Changing a nanobody against a Bacillales lipoyl-binding domain-containing protein

The target is a lipoyl-binding domain-containing protein from Bacillales: MFEELITSPYNGVVQQVLVKEHVRIYEWEPLFMIKNDNGELLPVKVGVSGEIQSLEVQEGDNVIPGMVLAYVKEELVVSACD

The starting binder is this nanobody, numbered sequentially along its chain: QVQLVESGGGLVQAGGSLRLSCAASGSIFSIYQTGWYRQAPGKQRDFLAVITKKGYTEYADSVKGRFTISRDNAKNTAYLQMNSLKVEDTAVYYCAARVSSSSASVYWGQGTQVTVSS

Nothing here has been tested at the bench, so every structure and every effect on binding is a model's prediction.

Round 1 makes three changes to the binder: K54G in CDR2, and A97Q and R98S in CDR3. Lys54 grazes the target's Ser54 and Tyr71, and Ala97 its Met67. Arg98 lies against that methionine, forms a salt bridge with the target's Asp61 and hydrogen bonds to its Glu56 backbone. Do these changes leave binding intact?

Prediction: No, they impair it severely, and no reliable pose emerges. Losing two positive charges beside acidic target residues may contribute, but the three effects cannot be separated.

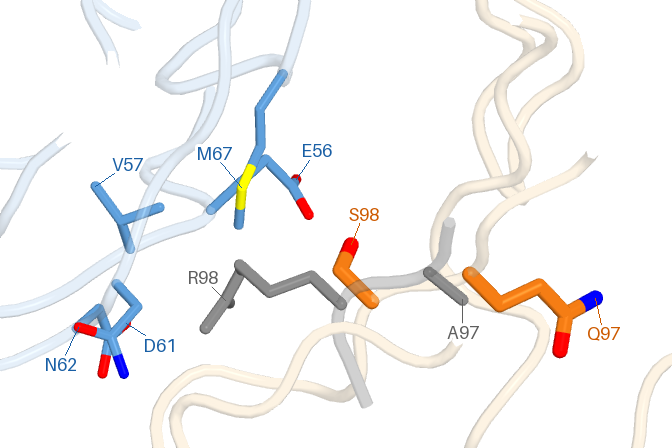
R98S and A97Q near the target's Glu56, Asp61 and Met67, with old side chains gray, new ones orange and target residues blue. In every panel, a dashed line is a polar contact in that particular model; a bond that most other predictions lack is treated as absent in the text.

Round 2 combines V50T and T52R in CDR2 with R98Y. The binder's Val50 brushes the target's Gly66, while Thr52 rests on its Val68 and hydrogen bonds to its Tyr71. Arg98 pairs with the target's Asp61. Would you expect this set to destabilise the complex?

Prediction: Yes, the complex is likely much less stable, and its geometry is uncertain. A long arginine may not fit where the compact threonine sits, though either other change could also be responsible.

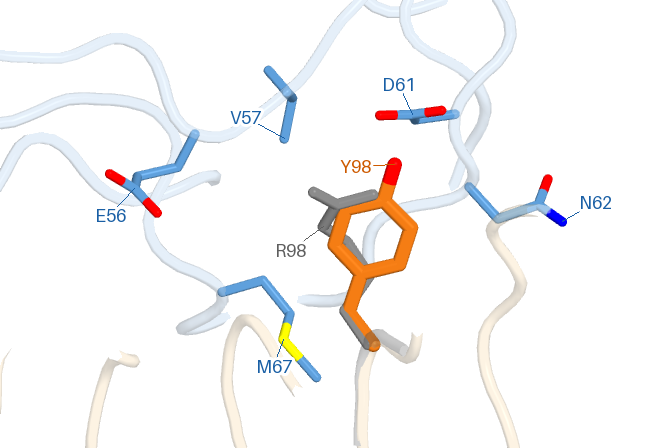
R98Y, overlaid on the earlier pose, near the target's Glu56, Asp61 and Met67.

Round 3 tries Q33W in CDR1. The binder's Gln33 lies against the target's Met67 and Val68 and hydrogen bonds to the Val68 backbone. Would tryptophan strengthen the grip?

Prediction: No, the grip weakens, and the binder cannot be placed with confidence. Tryptophan offers more greasy surface, but it is probably too bulky to reproduce the amide's hydrogen bond.

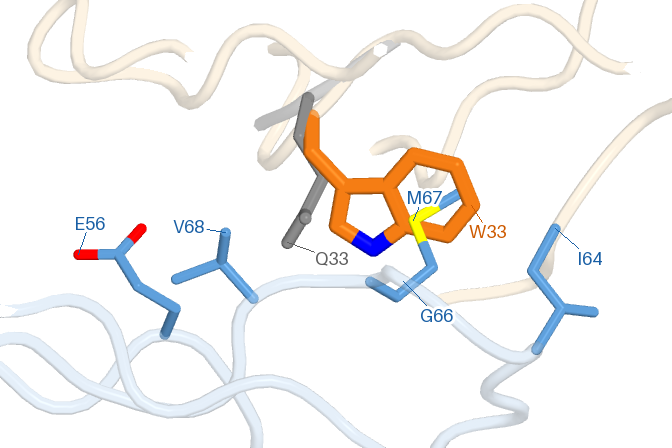
Q33W, overlaid on the earlier pose, near the target's Met67 and Val68.

Round 4 makes S105T in CDR3, where the binder's serine just reaches the target's Asn62. Does this variant bind more tightly than the working design, still the starting sequence?

Prediction: No, binding is essentially unchanged. Threonine makes no lasting target contact, suggesting little depends on that light touch. Serine stays.

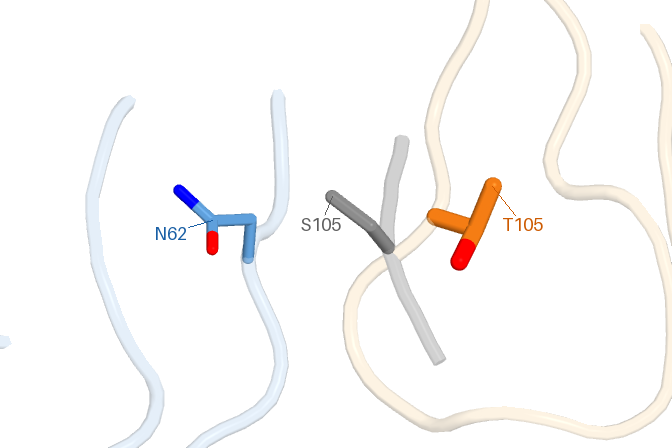
S105T beside the target's Asn62.

Round 5 brings S100R, also in CDR3. The binder's Ser100 has no consistent contact with the target. Does the change leave binding intact?

Prediction: Yes, and it improves it. Arg100 reaches the target's Gln58, though only lightly. That hardly explains the gain, but added positive charge may suit this acidic target. S100R enters the working design.

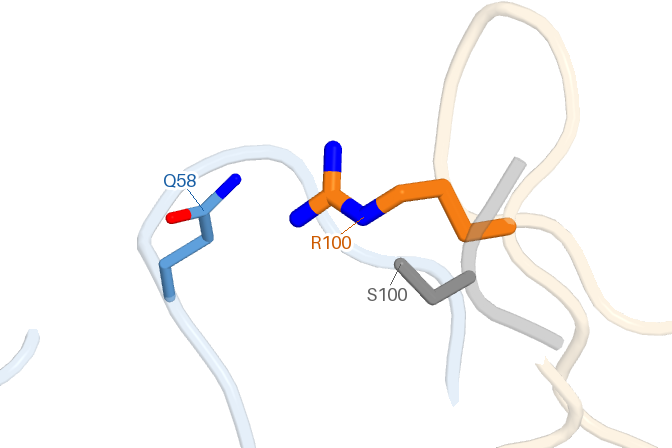
S100R beside the target's Gln58.

Round 6 pairs Q33M with K54S. The binder's Gln33 hydrogen bonds to the target's Val68 backbone, and Lys54 now makes a hydrogen bond to the target's Ser54 and a salt bridge with its Glu56. Would you expect the pair to destabilise the complex?

Prediction: Yes, very likely by a wide margin, with no dependable pose. Methionine cannot donate the hydrogen bond and serine cannot form the salt bridge, so either loss could matter.

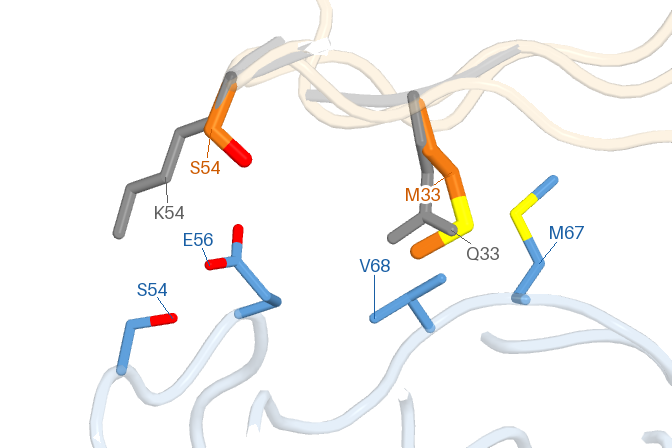
Q33M and K54S, overlaid on the earlier pose, near the target's Ser54, Glu56, Met67 and Val68.

Round 7 tests T52V, A104I and S105T. The binder's Thr52 sits against the target's Val68. In CDR3, Ala104 skims the target's Asp61 and Asn62, and Ser105 also skims Asn62. Would these changes strengthen the grip?

Prediction: No, it becomes far weaker, and the pose is unresolved. S105T was neutral earlier, so suspicion falls on removing the hydroxyl at 52 or putting a large hydrophobic group beside polar residues at 104.

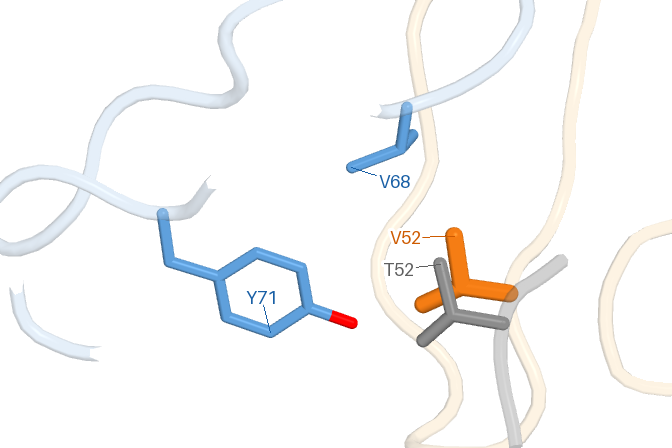
T52V near the target's Val68 and Tyr71.

Round 8 makes K54I and E58F in CDR2. The binder's Lys54 bonds with the target's Ser54 and Glu56, and its Glu58 leans on the target's Leu5. Does this variant bind more tightly than the working design?

Prediction: No, binding is weaker, with no trustworthy pose. Isoleucine cannot replace lysine's polar bonds, a plausible cost, although the new phenylalanine may share the blame.

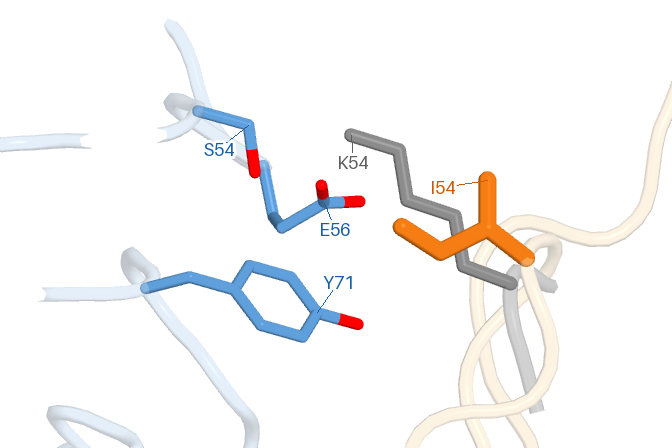
K54I near the target's Ser54, Glu56 and Tyr71.

Round 9 combines K54Y, Y56F and R98N. The binder's Lys54 and Arg98 form salt bridges with the target's Glu56 and Asp61 respectively, and its Tyr56, in CDR2, lies against the target's Leu5 and Tyr71. Do the changes leave binding intact?

Prediction: No, they impair it. Tyr54 only brushes the target's Glu56, Phe56 trades the target's Leu5 for Glu3, and Asn98 retains only the Met67 contact. The binder's Arg100 picks up Asp61, but nothing replaces the bonds to Glu56, which may explain the decline.

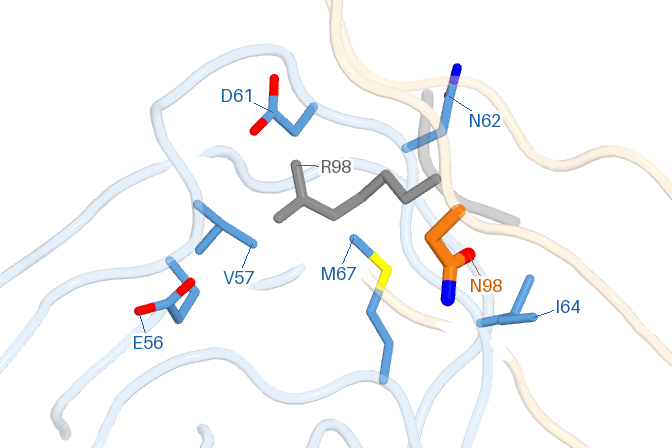
R98N near the target's Glu56, Asp61 and Met67.

Round 10 tries V106I in CDR3, where the binder's valine nestles against the target's Asn62 and Ile64. Would you expect it to destabilise the complex?

Prediction: No, stability likely stays the same. Isoleucine keeps both contacts and adds the target's Val63, so there seems to be room for an extra carbon but no reward. Valine stays.

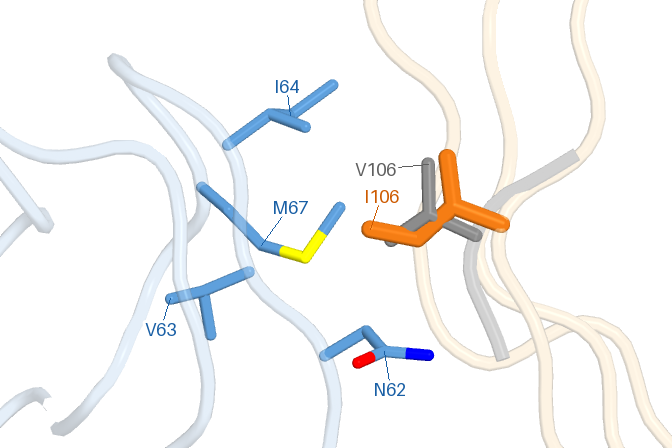
V106I beside the target's Asn62, Val63 and Ile64.

Round 11 makes Y56W, E58L and A104S. The binder's Tyr56 covers the target's Leu5 and Tyr71, Glu58 also meets Leu5, and Ala104 grazes the target's Asp61 and Asn62. Would this trio strengthen the grip?

Prediction: Yes, it strengthens binding. Trp56 and Ser104 keep their predecessors' partners, while Leu58 lightly touches the target's Leu5 and Thr7. Shedding a negative charge near a hydrophobic patch on an acidic target may help, but no single change can take the credit. All three carry forward.

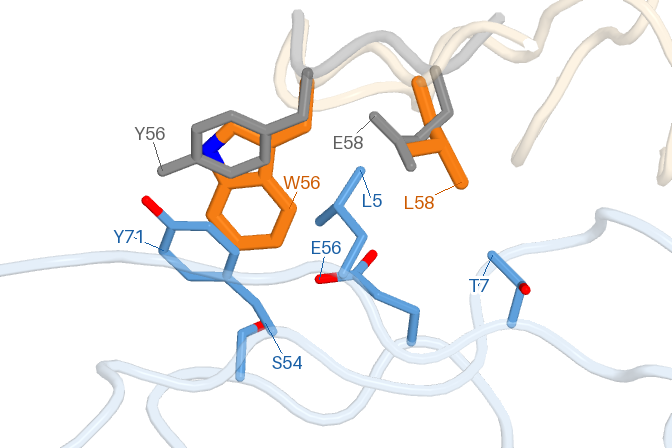
Y56W and E58L near the target's Leu5, Thr7 and Tyr71.

Round 12 pairs A97F with V106P. The binder's Ala97 just meets the target's Met67, and Val106 rests on its Asn62 and Ile64. Does this variant bind more tightly than the working design?

Prediction: No, binding is much weaker, and no convincing pose appears. Phenylalanine may crowd the base of CDR3, while proline restricts the backbone and could reshape the loop.

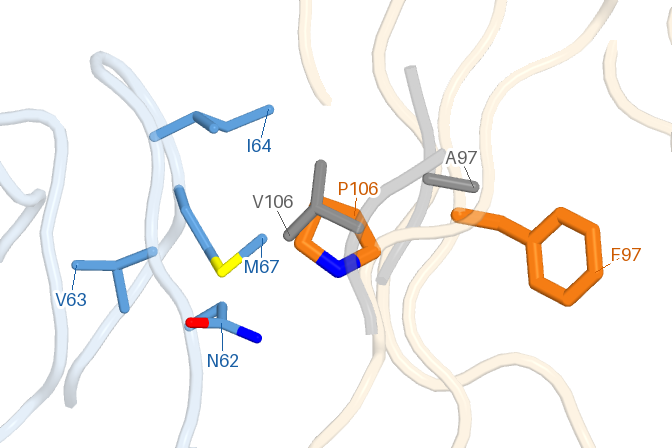
V106P and A97F near the target's Asn62, Ile64 and Met67.

Round 13 makes A97G alone, removing the binder methyl group that brushes the target's Met67. Does it leave binding intact?

Prediction: No, it impairs binding. Glycine has no persistent target contact, and its flexibility may loosen CDR3. Even a marginal contact can belong to a residue that matters.

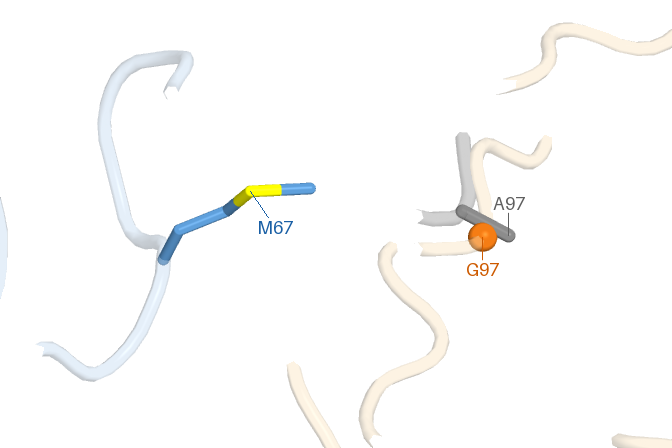
A97G beside the target's Met67.

Round 14 tests L58I and A96S. The binder's Leu58 skims the target's Leu5 and Thr7, and Ala96, at the start of CDR3, skims its Ile64 and Met67. Would you expect these changes to destabilise the complex?

Prediction: Yes, it is likely destabilised heavily, with no settled pose. Such faint contacts do not explain so large a drop. Altered branching at 58, or a hydroxyl in greasy surroundings at 96, might disturb the local packing.

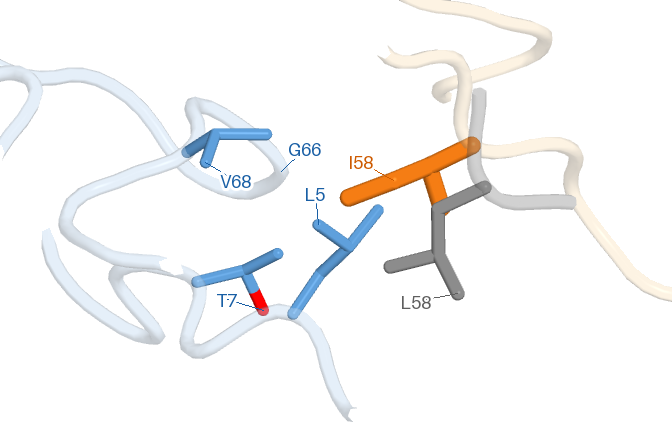
L58I near the target's Leu5 and Thr7.

Round 15 makes W56L and R98L. The binder's Trp56 lies on the target's Leu5 and Tyr71, while Arg98 bonds to the target's Asp61 and Glu56 backbone. Would two leucines strengthen the grip?

Prediction: Yes, binding strengthens. Leu56 keeps both partners, and Leu98 settles against the target's Met67, which the binder's Gln33 no longer contacts. Arg100 now lies along the target's Gln58 and takes over the Asp61 salt bridge. That handover also occurs in round 9, so it is not sufficient, but here it comes with a hydrophobic residue at 98 and an intact Lys54. Both changes join the working design, their separate contributions unknown.

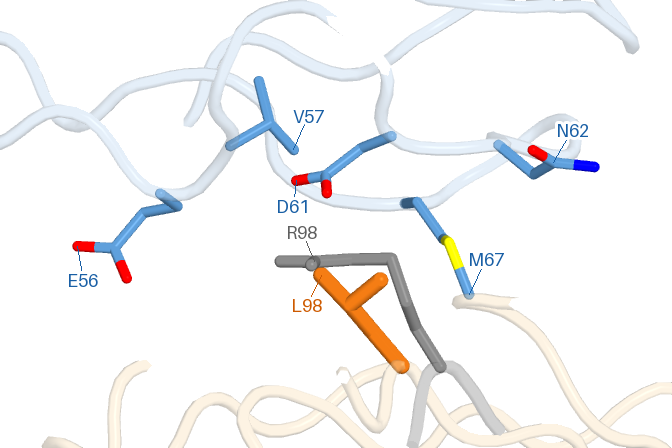
R98L near the target's Glu56, Asp61 and Met67.

Round 16 combines T57N in CDR2 with L98D and S105T. The binder's Thr57 grazes the target's Leu5, Leu98 rests on its Met67, and Ser105 now hydrogen bonds to its Asn62 backbone. Does this variant bind more tightly than the working design?

Prediction: No, it binds far more weakly. Asn57 still grazes Leu5, but Asp98, while touching Met67, puts a negative charge near the target's Asp61, and repulsion is a likely cost. Thr105 also lacks the hydrogen bond, and the binder's Arg100 slips off the target's Gln58 as Gln33 regains Met67.

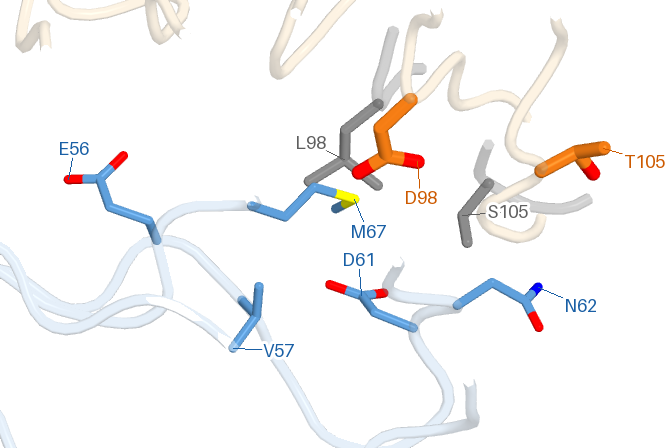
L98D and S105T near the target's Asp61, Asn62 and Met67.

Round 17 makes L98F, R100G and V106L. The binder's Leu98 contacts the target's Met67, Arg100 engages its Gln58 and Asp61, and Val106 touches its Asn62, Ile64 and Met67. Do these changes leave binding intact?

Prediction: No, they impair it badly, and the binder shifts position. Phe98 reaches the target's Ile64 as well as Met67, but Leu106 keeps only Ile64 and Gly100 makes no stable contact. Leaving the target's Asp61 without its salt bridge is probably part of the cost.

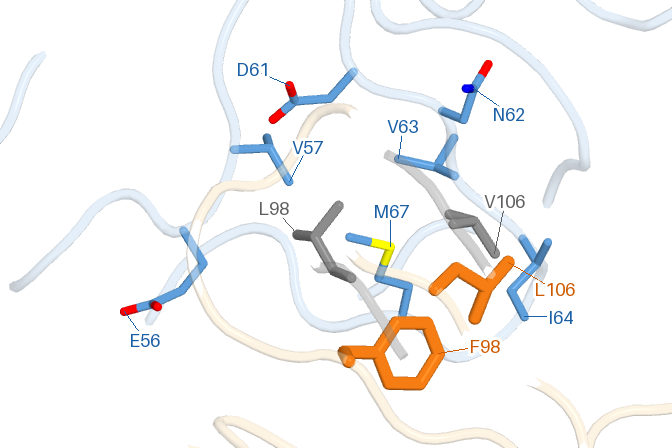
L98F and V106L near the target's Asn62, Ile64 and Met67.

The best design overall comes from round 15 and differs from the start by Y56L, E58L, R98L, S100R and A104S. It is predicted to bind far better, with moderate confidence in the modelled interface: QVQLVESGGGLVQAGGSLRLSCAASGSIFSIYQTGWYRQAPGKQRDFLAVITKKGLTLYADSVKGRFTISRDNAKNTAYLQMNSLKVEDTAVYYCAALVRSSSSSVYWGQGTQVTVSS

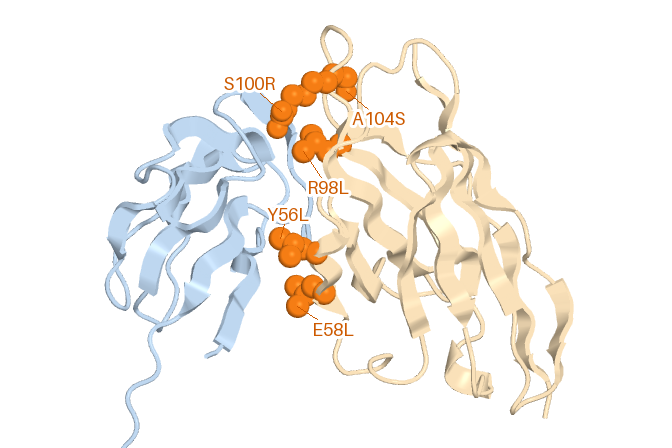
The final complex, with the target pale blue, the binder pale orange and side chains that differ from the start shown as orange spheres.

The predictions favor close packing over the target's loop from Ile64 to Val68. The binder's framework residues Tyr37 and Trp108 meet Ile64, Phe47 meets Gly66, and Val50 and Thr52 meet Val68. Medium hydrophobic side chains suit binder positions 98 and 106, both against the target's Met67, and isoleucine can stand in at 106. At binder position 56, leucine is enough to cover the target's Leu5 and Tyr71.

The predictions also favor positive charges at binder positions 54 and 100, facing the target's Glu56 and Asp61. Three polar binder residues reach the target's backbone: Gln33 at Val68, Tyr37 at Pro65 and Ser105 at Asn62. Avoid replacing Gln33 or Ala97, where single changes are predicted to weaken binding. On less direct evidence from combined changes, keep Lys54, Thr52 and Ala96, and avoid proline at 106 or an acidic side chain at 98.